Q: Which surface does this antibody Fv cover on its target, a DUF1488 domain-containing protein from Sphingomonas montanisoli?

Target: MPYRTAIIGNLDLVEIDREGPIPAFVGKIDNRTLIVRFDVAALAKVAGKVGSGESVARALQARAPAIQAAAQTLLKGGFWTETEDGIEILVTALDL

Starting binder: VH: EVQLVQSGAEVKKPGASVKVSCKASGYSFTQGLVYWVRQAPGQGLEWIGEILLRLGDTNFNEKFKSRATLTVDTSTSTAYLELSSLRSEDTAVYYCARQTHEFYWGQGTLVTVSS VL: DIQMTQSPSSLSASVGDRVTITCKASQNIDRVLAWFQQKPGKAPKGLIRSASILASGVPSRFSGSGSGTDFTLTISSLQPEDFATYYCQQLDSTPLTFGQGTKVEIK

Modelled complex:
Amino acid sequence: MPYRTAIIGNLDLVEIDREGPIPAFVGKIDNRTLIVRFDVAALAKVAGKVGSGESVARALQARAPAIQAAAQTLLKGGFWTETEDGIEILVTALDL
Amino acid sequence: EVQLVQSGAEVKKPGASVKVSCKASGYSFTQGLVYWVRQAPGQGLEWIGEILLRLGDTNFNEKFKSRATLTVDTSTSTAYLELSSLRSEDTAVYYCARQTHEFYWGQGTLVTVSS
Amino acid sequence: DIQMTQSPSSLSASVGDRVTITCKASQNIDRVLAWFQQKPGKAPKGLIRSASILASGVPSRFSGSGSGTDFTLTISSLQPEDFATYYCQQLDSTPLTFGQGTKVEIK
């Protein structure tokens, strides 16, 4: 069943290595991993102009309830992709 | 850029079936959800159902559930809608649509059902 | 099923006018609502997602607002290319129902 009725539960802040540590939230929907990623504008909006990886991570953690709500809306609306590893939701600056 | 390219127009008689294809390009390493919508001439939009491309899970509008089949060919990134026991009121443009980060719609497939 | 009721069904306006279209859901759909524009012979074009967030490339004269059951699409200064039919769609629960449409005609 496509995930429209699924409730996003607890999200843990982690770092995803693509070209260096990039913060993301990870959780589960049913038996699949959920990855909540951010575009550059969203990170800038949450963390301000500058920050090390640690200061960006703290800013994201402080906004975790808003990020979870944004992700839930995107999930219901079908704005996500699916990979072998799980479900991926991109939260943009406009979603926050 | 993601594109959804649909098969060409169809003319069918009542009682027949039609199979419309929707081929996705620009996202061969990404899978997700495709849904189908139809629009009868001069009318509004009606959601038919959806399919998860990777796993084949479906949801249907109950109105179509007994006559509609949604399938997917993952090797070609193509989704299919088959509608059986066609009636004249099934005459419509059939659209596939997908949402990943933006809205993506196929160009539409006109299905005409007439004697 | 969630019924989506649009108002008005049609309207006529002049270039430069402010146009407001409303959409009412038969139950709470939070902000899980999209707006589409459709021109004759064309597929719908997504304008707004999550009630208020413009899709990429959509002009800033379009805006959306609302949450729960009452939603509004606003065109702040109508342009000739905005002549179209507009639909809302709830994406909260299946079936993903559309409003009946609002045809915008230019005087």

A: It covers the N-terminal loop, a stretch running from a helix through the F79/W80 loop into a strand, and the C-terminal end around L94 and D95. Binder residues are marked HC or LC for heavy or light chain, and numbered sequentially along each; unmarked residues are the target's. All structures and binding effects here come from computation, not measurement.

Q: Each step starts from the baseline, the best design so far. Does HC L33R, in CDR-H1, help or hurt?

A: Neither, by prediction. The leucine rests against P2 and W80; arginine gives up both and brings its positive charge near R4. New contacts elsewhere, including a salt bridge from LC D30 to K76, may compensate. The baseline stays.

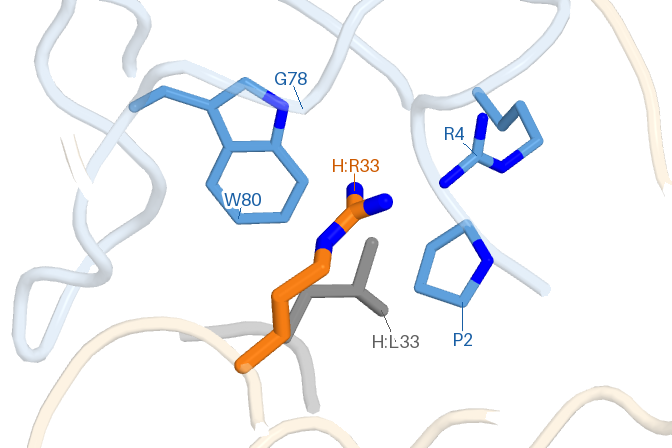
HC L33R near target P2, R4 and W80, with the old side chain gray, the new one orange and target residues blue. Throughout, dashed lines are the polar contacts of just the one model drawn; the description keeps to bonds found in a majority of the models.

Q: Assess whether LC R49S/L54I damages binding.

A: It does; predicted binding suffers badly. LC R49, a framework residue, lies against F79 and forms a salt bridge with D95, while LC L54 in CDR-L2 only grazes L94. The variant has no reliable pose. Losing arginine's reach and charge is the likelier cause, though the changes come together. Both are dropped.

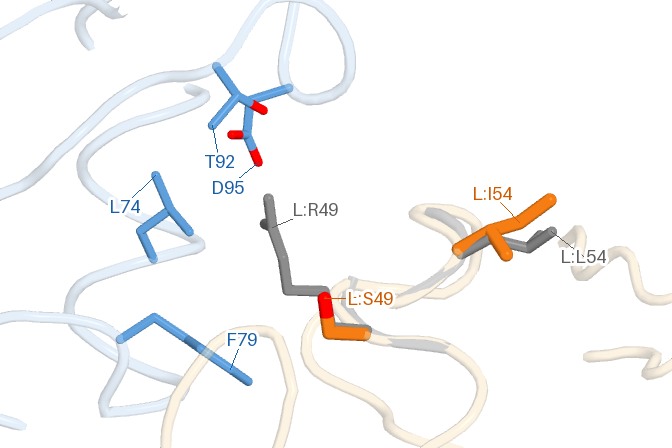
LC R49S/L54I, overlaid on the earlier pose, near target F79 and D95.

Q: Does HC L52Q, in CDR-H2, improve affinity?

A: No, predicted affinity is steady, so leucine stays. It touches Y3, W80 and E82. Glutamine keeps the last two and hydrogen-bonds to E82 but loses Y3, apparently an even trade.

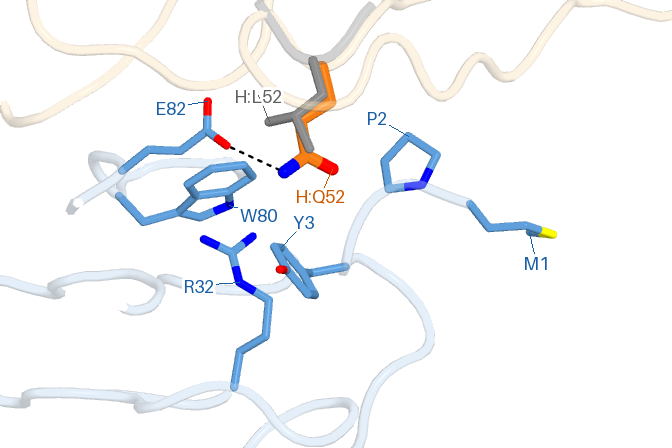
HC L52Q beside target Y3, W80 and E82.

Q: Is HC R54G, in the same loop, a help or a hindrance?

A: Neither, in the model. Arginine leans on E82 but sits near the positive R32. Glycine removes both the packing and the repulsion, and its backbone hydrogen-bonds to E82. These effects may cancel, and arginine stays.

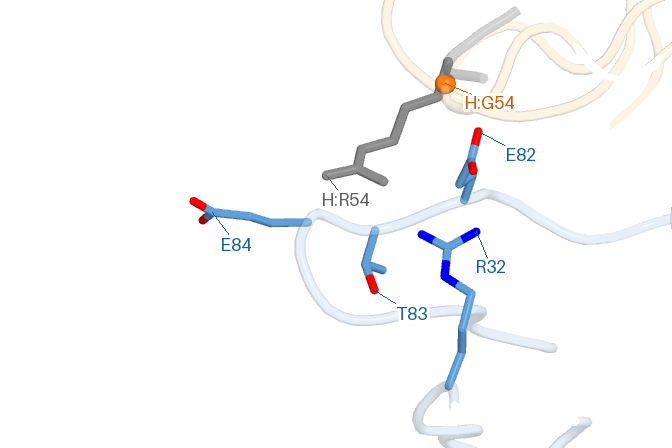
HC R54G near target R32 and E82.

Q: Does HC T30K/F103M damage binding?

A: It doesn't; predicted binding improves, and this becomes the baseline. In CDR-H1, lysine keeps threonine's contact with T81, though it nears the like-charged R37. In CDR-H3, flexible methionine replaces the aromatic ring against F79. HC T100 loses its contacts with W80 and T81. None of this explains the gain, and neither change can be credited alone.

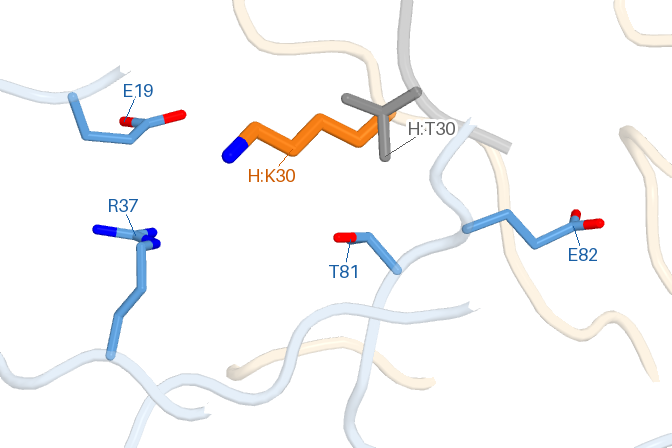
HC T30K near target R37 and T81.

Q: Does HC Q99N, in CDR-H3, raise affinity?

A: No, computed affinity holds level. Both amides touch F79, and the shorter asparagine adds a hydrogen bond to the G77 backbone. However, HC G32, HC L52 and HC L53 lose contacts with E82, which may offset it. The baseline is unchanged.

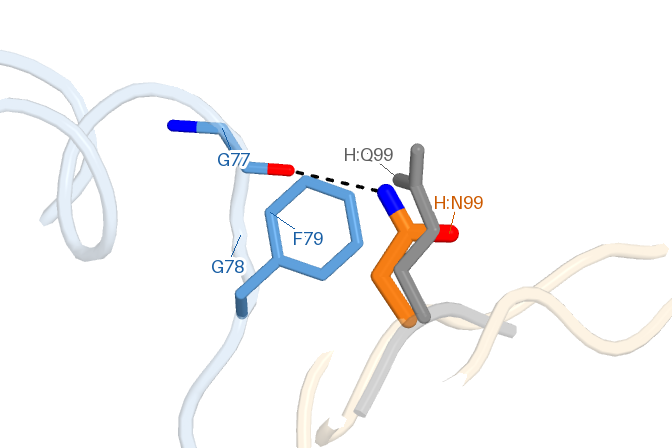
HC Q99N beside target G77, G78 and F79.

Q: Does LC T94D, in CDR-L3, help or hurt?

A: It is predicted to help, and is carried forward. Threonine only brushes R4, whereas aspartate forms a salt bridge with it. Although HC D57 loses its hydrogen bond to M1, pairing that positive side chain with a nearby carboxylate plausibly accounts for the gain.

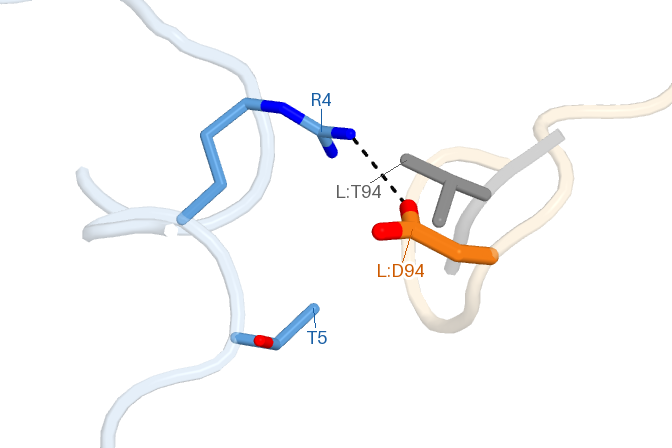
LC T94D beside target R4 and T5.

Q: On this baseline, assess whether HC Q99N damages binding.

A: It doesn't; modelled binding improves, and asparagine is kept. Here both amides hydrogen-bond to the G77 backbone and touch F79, but asparagine also fits against G78. HC Q31 gains contact with E82 too. The shorter side chain may let the loop sit more snugly, a benefit that seems to depend on the surrounding design.

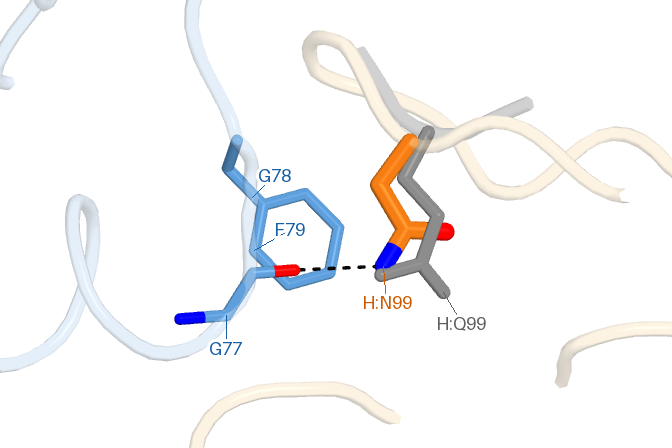
HC Q99N against target G77, G78 and F79.

Q: Does HC L52I/D57E/T58Y/N99I improve affinity?

A: No, predicted affinity drops sharply, and the set is discarded. In CDR-H2, HC I52 adds P2 to leucine's contacts, HC E57 trades aspartate's salt bridge with R32 for contacts with M1, and HC Y58 skims P2 where threonine had no steady partner. In CDR-H3, HC I99 still touches G78 and F79, but its nonpolar side chain cannot hydrogen-bond to G77. The lost polar contacts are suspects, though no change is isolated.

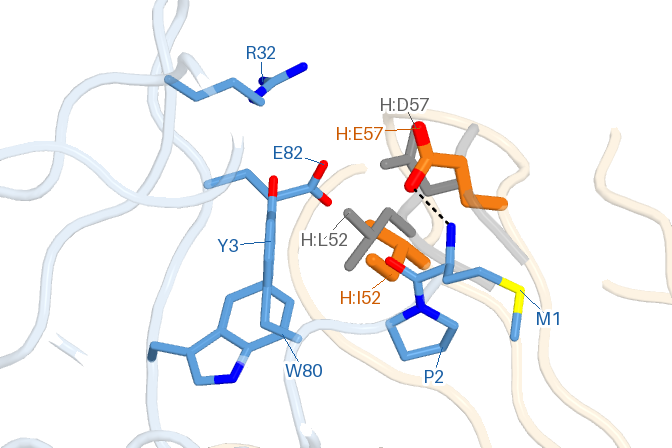
HC L52I/D57E near target M1, P2, R32 and W80.

Q: Does HC R54W with LC V32A help or hurt?

A: It hurts, by prediction, and neither is kept. Tryptophan retains arginine's contacts with E82 but loses E84, an acid better suited to a positive neighbor. In CDR-L1, valine sits against T73 and K76 on the helix, while the smaller alanine hardly reaches T73. The backbone bond from LC L91 to R4 also goes. Either change could be responsible.

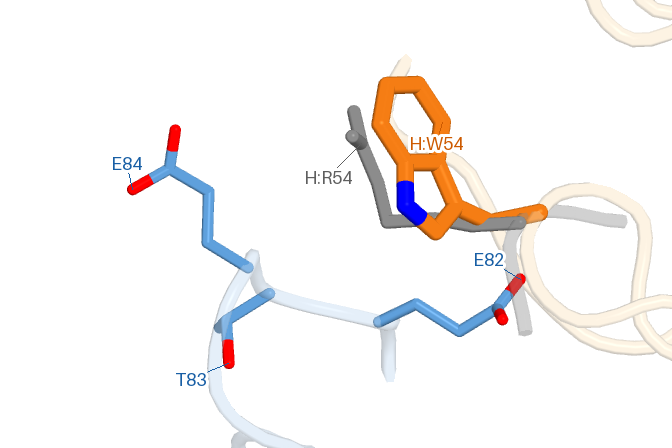
HC R54W beside target E82, T83 and E84.

Q: Assess whether the framework change LC R49D damages binding.

A: It does; predicted binding suffers severely, and no dependable pose emerges. Aspartate is probably too short to cover F79 as arginine does, and would put a negative charge near D95 in place of a salt bridge. With the earlier serine variant, this single change suggests that LC R49 anchors the interface. It stays.

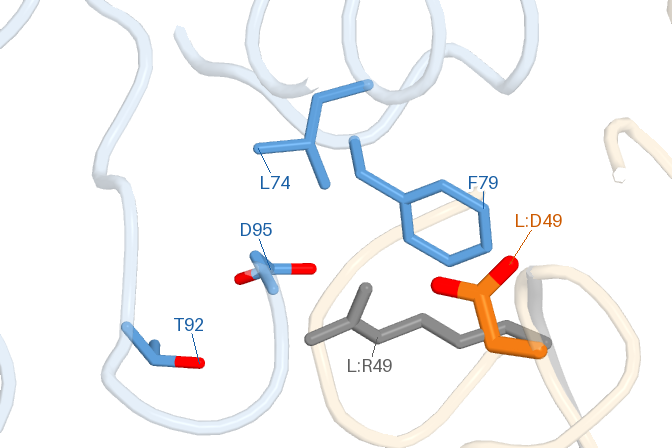
LC R49D, overlaid on the earlier pose, near target F79 and D95.

Q: Does HC Q31G/L52Y/T100Y with LC D30G improve affinity?

A: Yes, predicted affinity improves, giving a new baseline. HC Y52 gives up leucine's contact with E82 but spreads over P2, Y3 and W80 and hydrogen-bonds to the backbone of Y3 and R4. In CDR-H3, HC Y100 presses against W80 and T81, where threonine made only glancing contact. In CDR-H1, HC G31 sheds glutamine's packing on E82 but keeps the backbone bond. LC position 30, in CDR-L1, has no steady contact before or after. The tyrosines' broad rings plausibly outweigh several other lost backbone bonds to E82, but the credit belongs to the set.

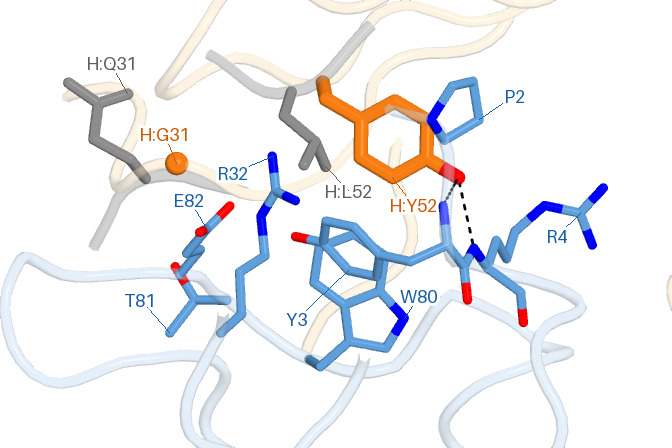
HC L52Y/Q31G among target P2, Y3, R4, W80 and E82.

Q: Is HC Y52L/L55D with LC R31E/I53V a help or a hindrance?

A: A predicted hindrance, so the baseline stands. HC L52 touches only M1 and W80, without tyrosine's backbone bonds. HC D55, in the same loop, loses leucine's faint contact with R32. In CDR-L1, LC E31 grazes T73 as arginine did, and in CDR-L2, LC V53 keeps isoleucine's contacts with L94 and D95. Removing the tyrosine looks the likeliest cause, but is not tested alone.

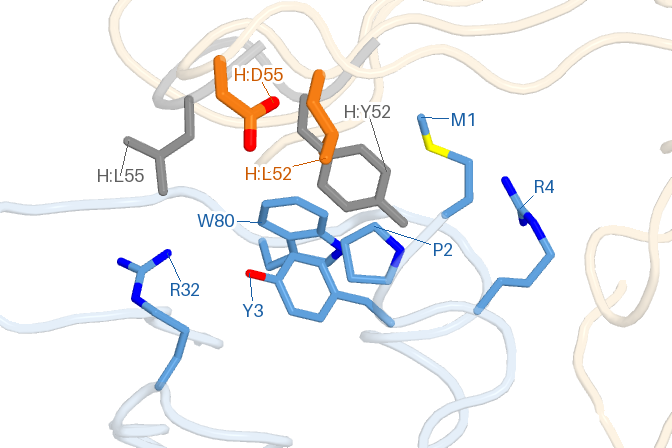
HC Y52L/L55D near target M1, Y3, R32 and W80.

Q: Does LC I53T, in CDR-L2, damage binding?

A: It does; modelled binding suffers, and isoleucine stays. It rests against L94 and D95, while threonine touches L94 and hydrogen-bonds to both. Those bonds may not repay the lost nonpolar surface and the cost of stripping water from polar groups. Backbone contacts with E82 and R4 also disappear across the interface.

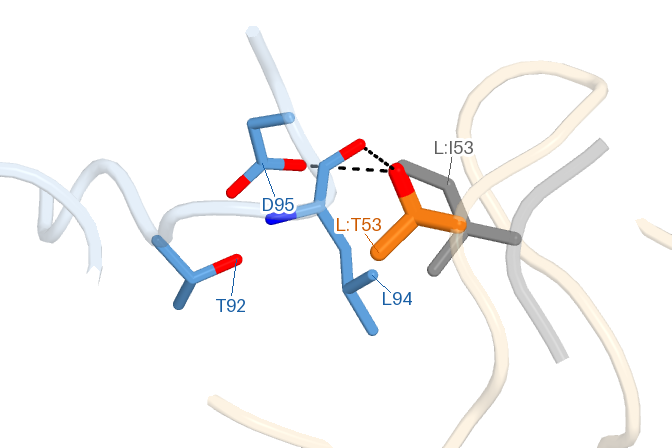
LC I53T beside target L94 and D95.

Q: Does HC E50D/M103F raise affinity?

A: No, computed affinity falls steeply, and both are dropped. In CDR-H2, the shorter aspartate keeps the salt bridge with R4 but no longer lies along it as glutamate does. In CDR-H3, phenylalanine touches F79 just as methionine does. HC Y52 loses P2 and its bond to the Y3 backbone while gaining other hydrogen bonds. A disturbed fit around the N-terminus may contribute, but the two changes cannot be separated.

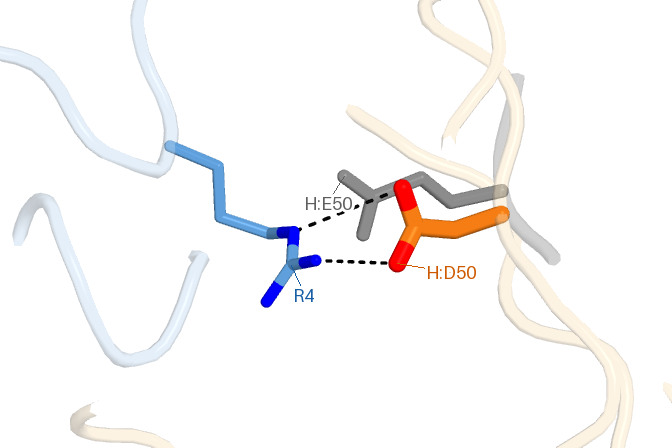
HC E50D beside target R4.

Q: Does HC R54I, in CDR-H2, help or hurt?

A: It is predicted to hurt. Isoleucine matches arginine's contacts with E82, T83 and E84 and adds a backbone bond to E82. But HC D57 loses its packing on M1 and its salt bridge with R32, and HC E50 its packing on R4. Since glycine was tolerated on an earlier baseline, these knock-on losses may matter more than the missing charge. Arginine stays.

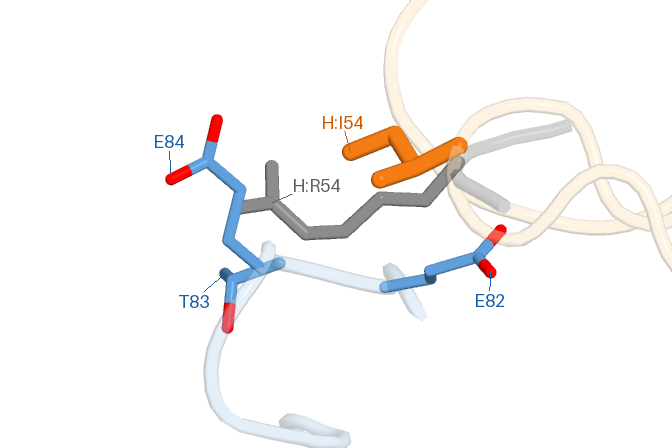
HC R54I against target E82, T83 and E84.

Q: Which design comes out best overall?

A: The one carrying HC T30K/Q31G/L52Y/Q99N/T100Y/F103M and LC D30G/T94D. It is predicted to bind far better than the start, with a confidently modelled interface.

Final binder: VH: EVQLVQSGAEVKKPGASVKVSCKASGYSFKGGLVYWVRQAPGQGLEWIGEIYLRLGDTNFNEKFKSRATLTVDTSTSTAYLELSSLRSEDTAVYYCARNYHEMYWGQGTLVTVSS VL: DIQMTQSPSSLSASVGDRVTITCKASQNIGRVLAWFQQKPGKAPKGLIRSASILASGVPSRFSGSGSGTDFTLTISSLQPEDFATYYCQQLDSDPLTFGQGTKVEIK

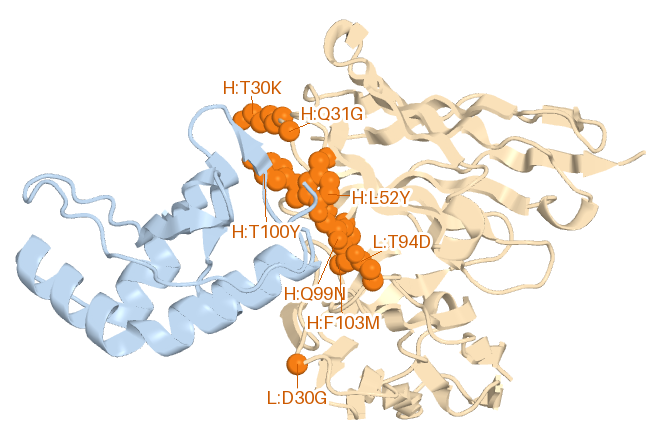
The final complex, with the target pale blue, the binder pale orange and side chains that differ from the start as orange spheres.

Q: What does this target want from a binder?

A: The predictions favor complementary charges at both ends of its chain: arginine at LC 49 across F79 and D95, and acids at HC 50 and LC 94 around R4. Between them, they favor a short amide at HC 99 against the G77–F79 stretch, and nonpolar isoleucine at LC 53 against L94. Tyrosines at HC 52 and HC 100 flanking W80, and methionine at HC 103 on F79, also belong to the best design, though each arrived with other changes.

The predictions argue against replacing LC R49 with a short polar or acidic residue, putting threonine at LC 53, or placing a bulky hydrophobic residue at HC 54. Less certainly, they discourage shortening HC E50 or LC V32. An added hydrogen bond is no guarantee of better predicted binding when contacts elsewhere slip.